Scientist: The surface this nanobody covers takes in a short helix, several strands and the nearby loops of its target, a lipocalin-like domain-containing protein from Cytophagales.

The target's sequence is: MHTKYISGLVLTLFCLMGTTCRQAPEALDPFYDKTWLHAVEEDSAEVEVYRPNTYAFPPSRGRTGFSLSADGTFRLFTIAPTDGLEEHPGRWKKVKDDVLRIRFAAEQPEGFDLQIISLAPDLLKIKKVPTKAP

The starting binder is: QVQLQESGGGLVQPGGSLRLSCAASGSVSSILAMGWYRQPPGKQREWVATILMSGGATYADSVKGRFAISRDNAKNTVYLQMNDLKPEDTAVYYCNAITFSRQSWGQGTQVTVSS

Numbering runs sequentially along each chain, with no antibody scheme. How do the two fit together?

Colleague: The structures and binding effects here are all computed, and none is measured in a laboratory. The binder's CDR1 loop lies against target W92 and K94, while CDR2 meets target D97, D98, I116 and I117. CDR3 covers target L28 through Y32 and also reaches W92 and K94, and the framework adds contacts. Each mutant is compared with the template, meaning the best design so far.

Scientist: Binder T50, in CDR2, just grazes target L119. What does T50D do?

Colleague: It is expected to hurt badly, and the mutant has no reliable predicted pose. A likely reason is the cost of stripping water from a charged aspartate beside a leucine, which offers no polar partner.

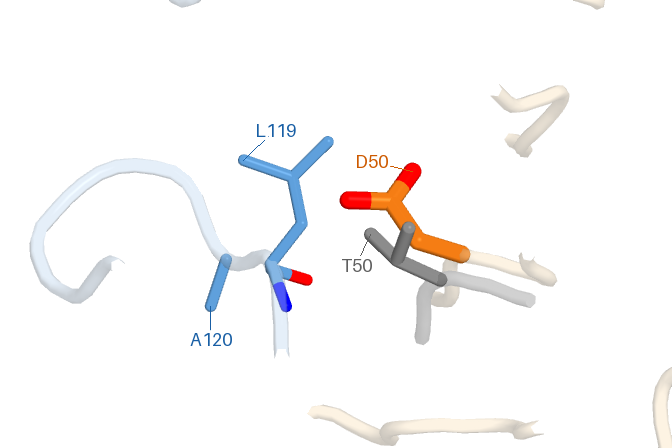
T50D is shown near target L119 and A120, with the old side chain gray, the new one orange and target residues blue. Dashes in these pictures mark polar contacts in a single prediction; the text goes by what most predictions agree on, which may be fewer bonds.

Scientist: And T58Y? That CDR2 threonine sits lightly against target S118, L119 and A120.

Colleague: This mutant is a far poorer predicted binder. Its placement is uncertain, so I can only suggest that the tyrosine ring is too bulky to lie along that strand.

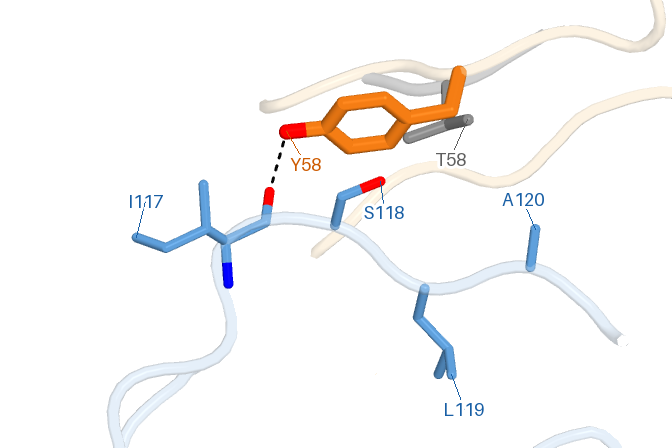
T58Y is shown beside target I117, S118, L119 and A120.

Scientist: L52, also in CDR2, rests against target D98, I116 and I117. How does L52F fare?

Colleague: It is expected to hurt a great deal, so the starting design remains the template. No dependable pose emerges. Both residues are hydrophobic, which points to size or shape: a rigid ring may not fit where leucine does.

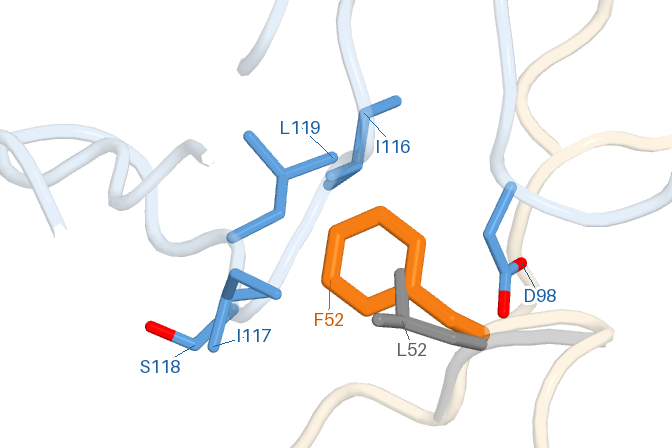
L52F is laid onto the template's pose, with target D98 and I116 through L119.

Scientist: In CDR3, R102 only brushes target A70. What about R102G?

Colleague: That gives a better predicted binder, which becomes the template. The glycine grazes target Y32 and A70, while framework Y37 gains packing against target L28 and a hydrogen bond to its backbone. Glycine's flexibility may let CDR3 settle so that the framework sits closer.

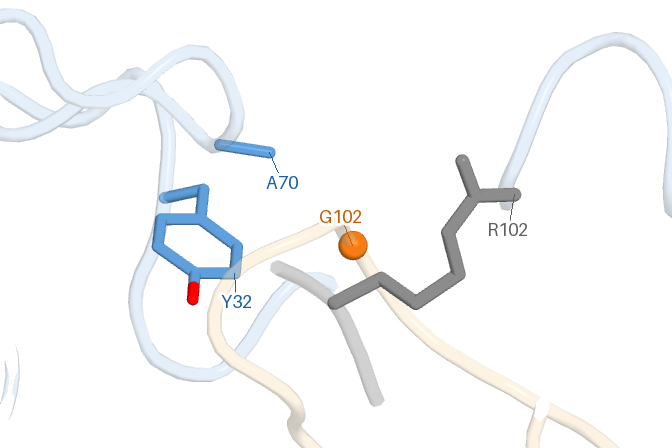
R102G is shown with target Y32 and A70.

Scientist: In this template, CDR1's L32 lies against target F31, W92 and K94. What happens with L32R?

Colleague: The result is a much poorer predicted binder, with no trustworthy placement. Arginine probably spoils the hydrophobic fit against the aromatic rings, and it would bring a positive charge near the target's lysine.

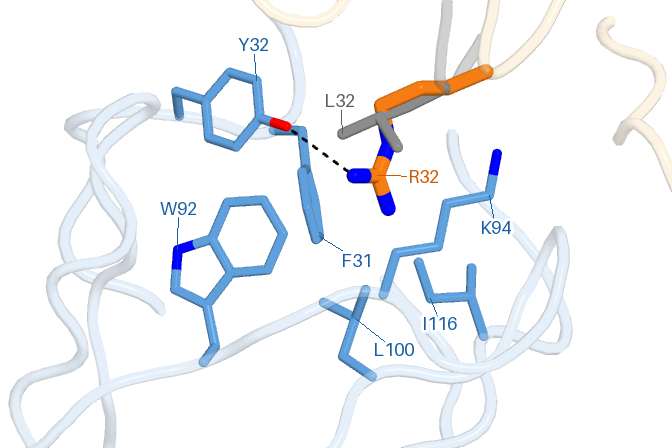
L32R is shown among target F31, Y32, W92, K94, L100 and I116.

Scientist: Suppose T50R and S54D come together. Binder T50 skims target L119, and S54 in CDR2 hydrogen-bonds to target D98 through both backbone and side chain.

Colleague: Together they are expected to hurt severely, and the complex cannot be modelled with confidence. Arginine might bury a charge beside target L119, and aspartate might repel target D98, but the pair doesn't show how the blame divides.

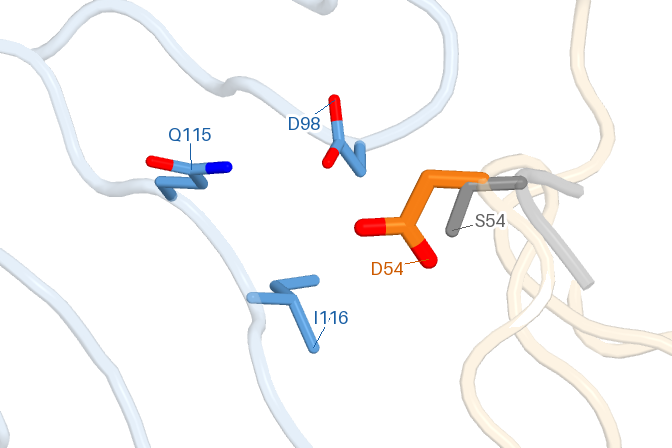
S54D is shown with target D98, Q115 and I116.

Scientist: What of S29R with S30T, in CDR1? The backbone of S29 hydrogen-bonds to target K94, and S30 has no lasting contact.

Colleague: Predicted binding is about the same, and the template stays. R29 only brushes target K94, without that bond, and T30 still makes no steady contact. These positions seem peripheral enough to tolerate change.

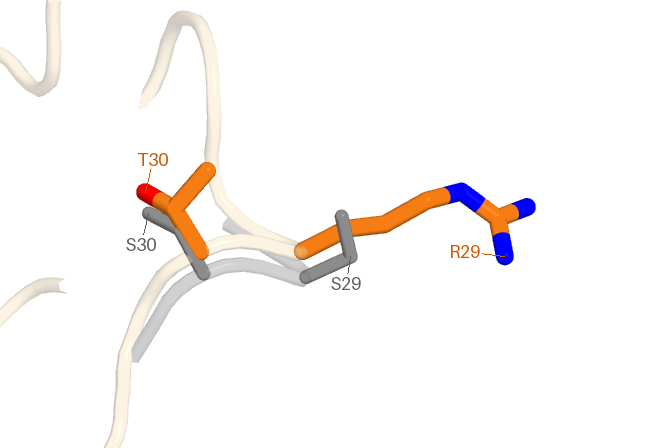
S29R and S30T are shown, with no target residue near enough to draw.

Scientist: F100 in CDR3 leans on target W92 and K94. How does F100I compare?

Colleague: It is a far better predicted binder and takes over as the template, keeping R102G. Isoleucine meets the same target residues, so the contacts alone don't explain the gain. Perhaps a smaller, branched side chain sits more comfortably against the tryptophan and the lysine's hydrocarbon stem.

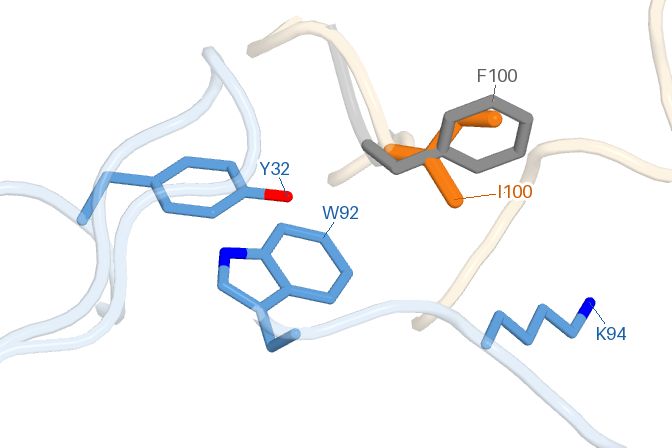
F100I is shown against target Y32, W92 and K94.

Scientist: And A33P, where the CDR1 alanine makes glancing contact with target L119?

Colleague: That change is expected to hurt. Proline packs against target L119, but binder T58 loses its own packing there, and binder L32 loses target F31. The rigid ring may gain its contact by pushing neighbours out of place.

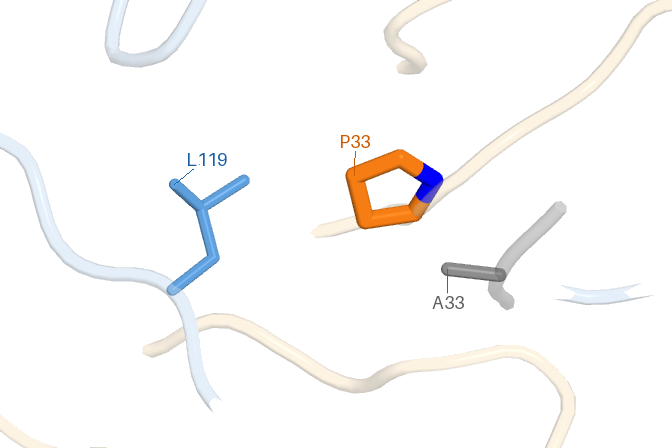
A33P is shown beside target L119.

Scientist: Take I98F and G102H together, both in CDR3. I98 nestles against target P30, F31 and Y32, while G102 skims target Y32 and A70.

Colleague: This mutant is a far poorer predicted binder. F98 keeps target P30 but trades F31 and Y32 for D29 and L119, and H102 has no stable contact. Binder T58 loses its packing and hydrogen bond with target L119. The larger ring may shift the interface, though losing the glycine could also contribute.

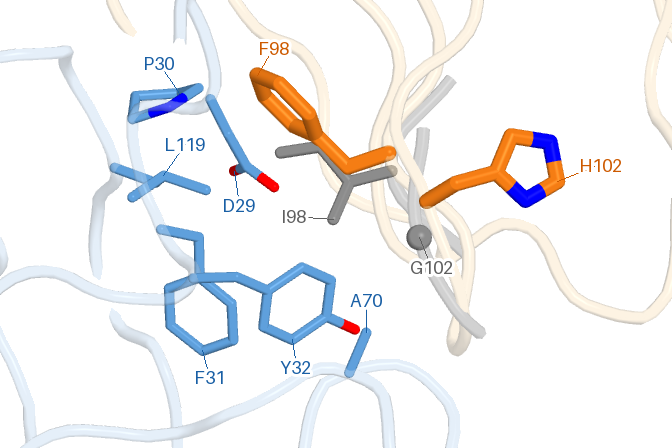
I98F and G102H are shown with target D29 through Y32, A70 and L119.

Scientist: What about G102A alone, given the glycine's faint contact with target Y32 and A70?

Colleague: It is expected to hurt. Alanine touches the same residues just as lightly, so contacts offer no explanation. The loop may need a backbone shape that glycine adopts more easily.

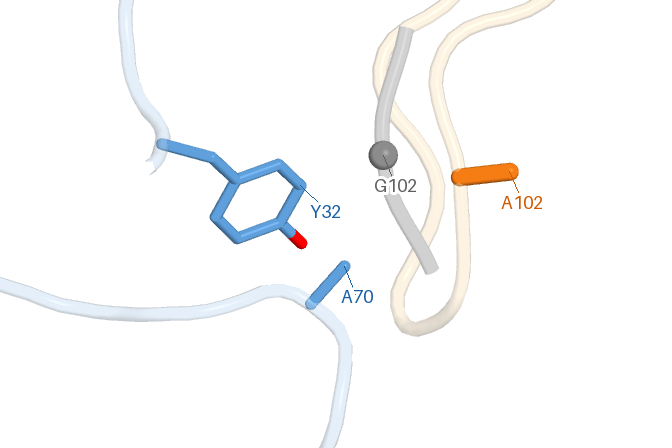
G102A is shown near target Y32 and A70.

Scientist: Back in CDR1, S29 has that backbone hydrogen bond to target K94. Does S29A matter?

Colleague: It is expected neither to help nor to hurt, and serine stays. Alanine keeps the bond, presumably because a backbone interaction doesn't need the serine hydroxyl.

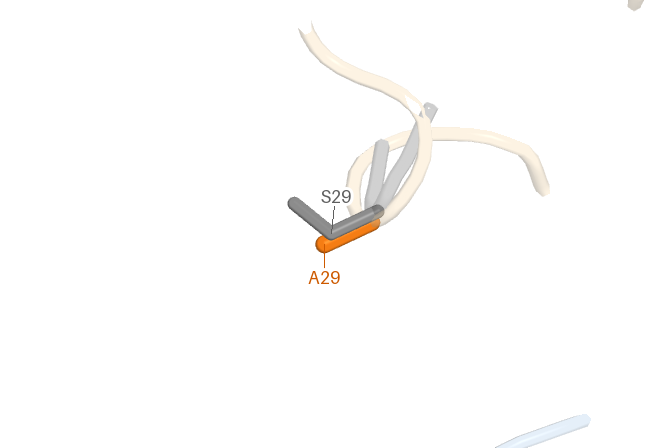
S29A is shown, with no target residue within drawing distance.

Scientist: How does G102D do, replacing the glycine that brushes target Y32 and A70?

Colleague: It makes a poorer predicted binder. The light contacts persist, binder Y37 gains packing on target D29, and binder Q103 gains a hydrogen bond to the backbone of target F31. However, Y37 loses its bond to target L28, and binder L32 and T58 lose packing on target F31 and L119, respectively. As with alanine, I suspect an effect on loop shape.

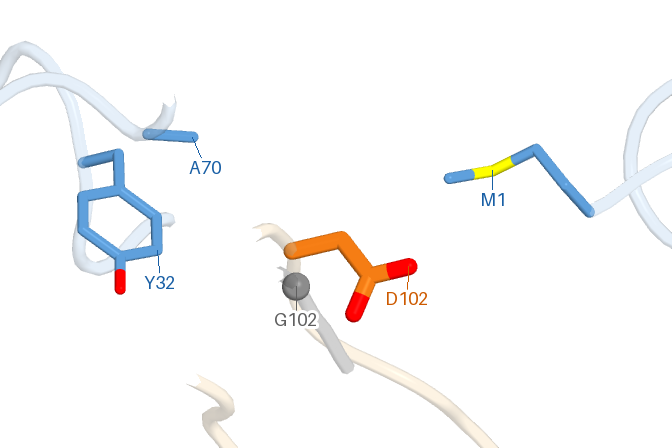
G102D is shown with target M1, Y32 and A70.

Scientist: Consider T50I with L52I. In the current template, T50 packs against target L119, and L52 against target I116 and I117.

Colleague: The pair is expected to help, and both changes enter the template. I50 reaches target P30 as well as L119, and I52 contacts target D98, I116 and I117. Binder T58 adds packing on target A120, and the backbone of binder I100 gains a hydrogen bond to target Y32. Branched hydrophobic side chains plausibly fill this largely nonpolar patch better, although neither change can be credited alone.

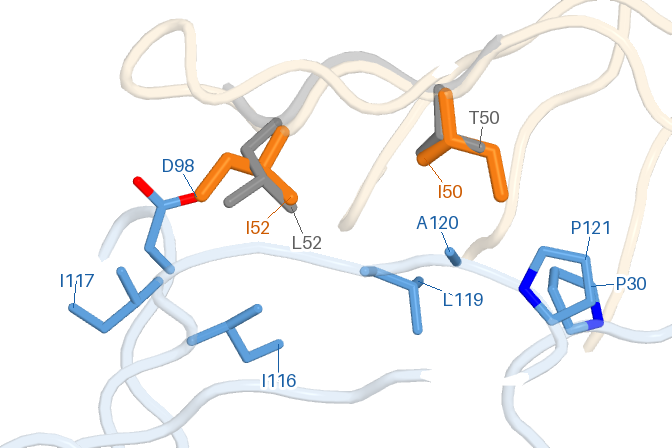
T50I and L52I are shown with target residues including P30, D98, I116, I117 and L119.

Scientist: Binder S54 still hydrogen-bonds to target D98 through backbone and side chain. What does S54Y do?

Colleague: It is an equally good predicted binder, roughly, and isn't carried forward. Tyrosine keeps the backbone bond and swaps the side-chain bond for packing on target D97 and D98. Binder G55 and G56 gain backbone bonds to target D98 and I117, respectively, while binder I52 moves from target I117 to S118, and binder M53 loses target D97. The gains and losses may cancel.

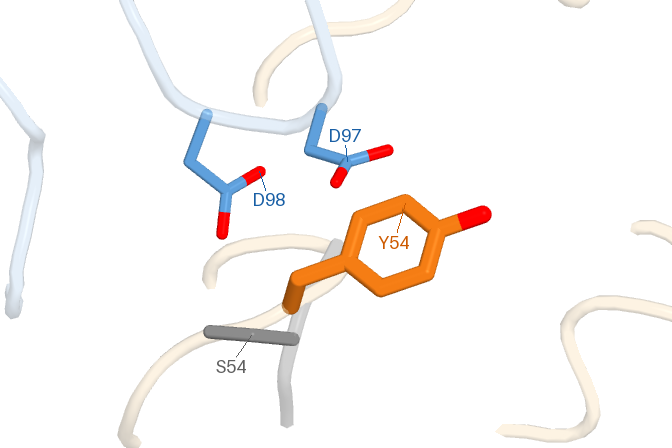
S54Y is shown beside target D97 and D98.

Scientist: And S101R? That CDR3 serine scarcely reaches target Y32 and A70.

Colleague: Little difference in binding is expected, so the template stands. Arginine contacts those residues just as faintly, and binder I100 loses its backbone bond to target Y32. The long side chain probably finds room in the solvent.

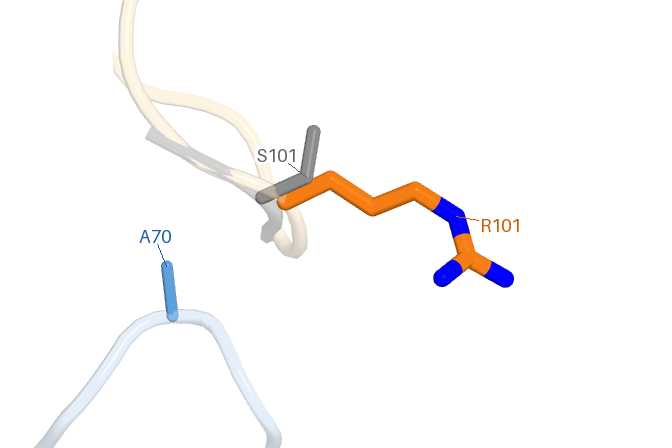
S101R is shown near target A70.

Scientist: G56 in CDR2 lightly touches target I117. What comes of G56Y?

Colleague: The mutant is a comparable predicted binder, and the glycine is kept. Tyrosine lies against target S118, and binder M53 gains packing on target D98. Meanwhile binder S54 loses its side-chain bond to target D98, and binder I100 its backbone bond to target Y32. The added packing seems only to offset those losses.

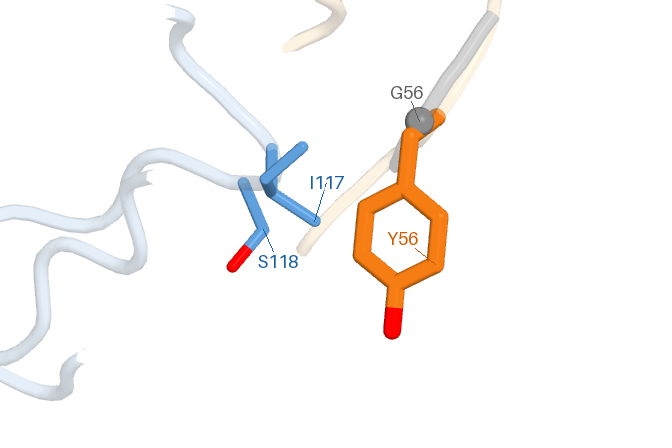
G56Y is shown with target I117 and S118.

Scientist: Which design comes out best overall?

Colleague: The one carrying T50I, L52I, F100I and R102G. It is a far better predicted binder than the starting design, and its interface is modelled with confidence.

Its sequence is: QVQLQESGGGLVQPGGSLRLSCAASGSVSSILAMGWYRQPPGKQREWVAIIIMSGGATYADSVKGRFAISRDNAKNTVYLQMNDLKPEDTAVYYCNAITISGQSWGQGTQVTVSS

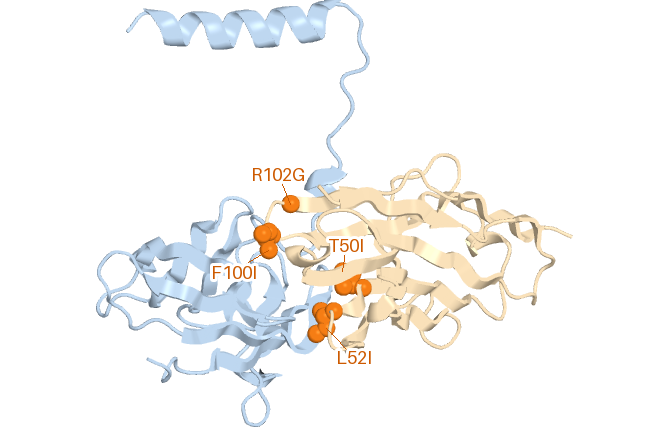
The whole final complex is shown with the target pale blue, the binder pale orange and the side chains of T50I, L52I, F100I and R102G as orange spheres.

Scientist: So what does this target want from a binder?

Colleague: The predictions favor medium-sized aliphatic side chains at the centre of the interface. Binder L32 and I100 cover target W92 and K94, binder I98 covers target P30 through Y32, and binder I50 and I52, favored as a pair, cover target P30, I116, I117 and L119. Around them, binder T58 holds target L119 and A120, framework Y37 and R45 meet target L28, and framework W47 meets target A120 and P121. The binder's backbone supplies hydrogen bonds to target K94, D98 and Y32, and glycine is preferred at binder position 102, probably for loop shape.

Binder positions 29, 30, 54, 56 and 101 accept some changes without predicted gain. The predictions argue against arginine at 32, aspartate at 50, proline at 33 and aromatic rings at 52 or 58. T50R, S54D and I98F are also suspect, though each appears only alongside another change.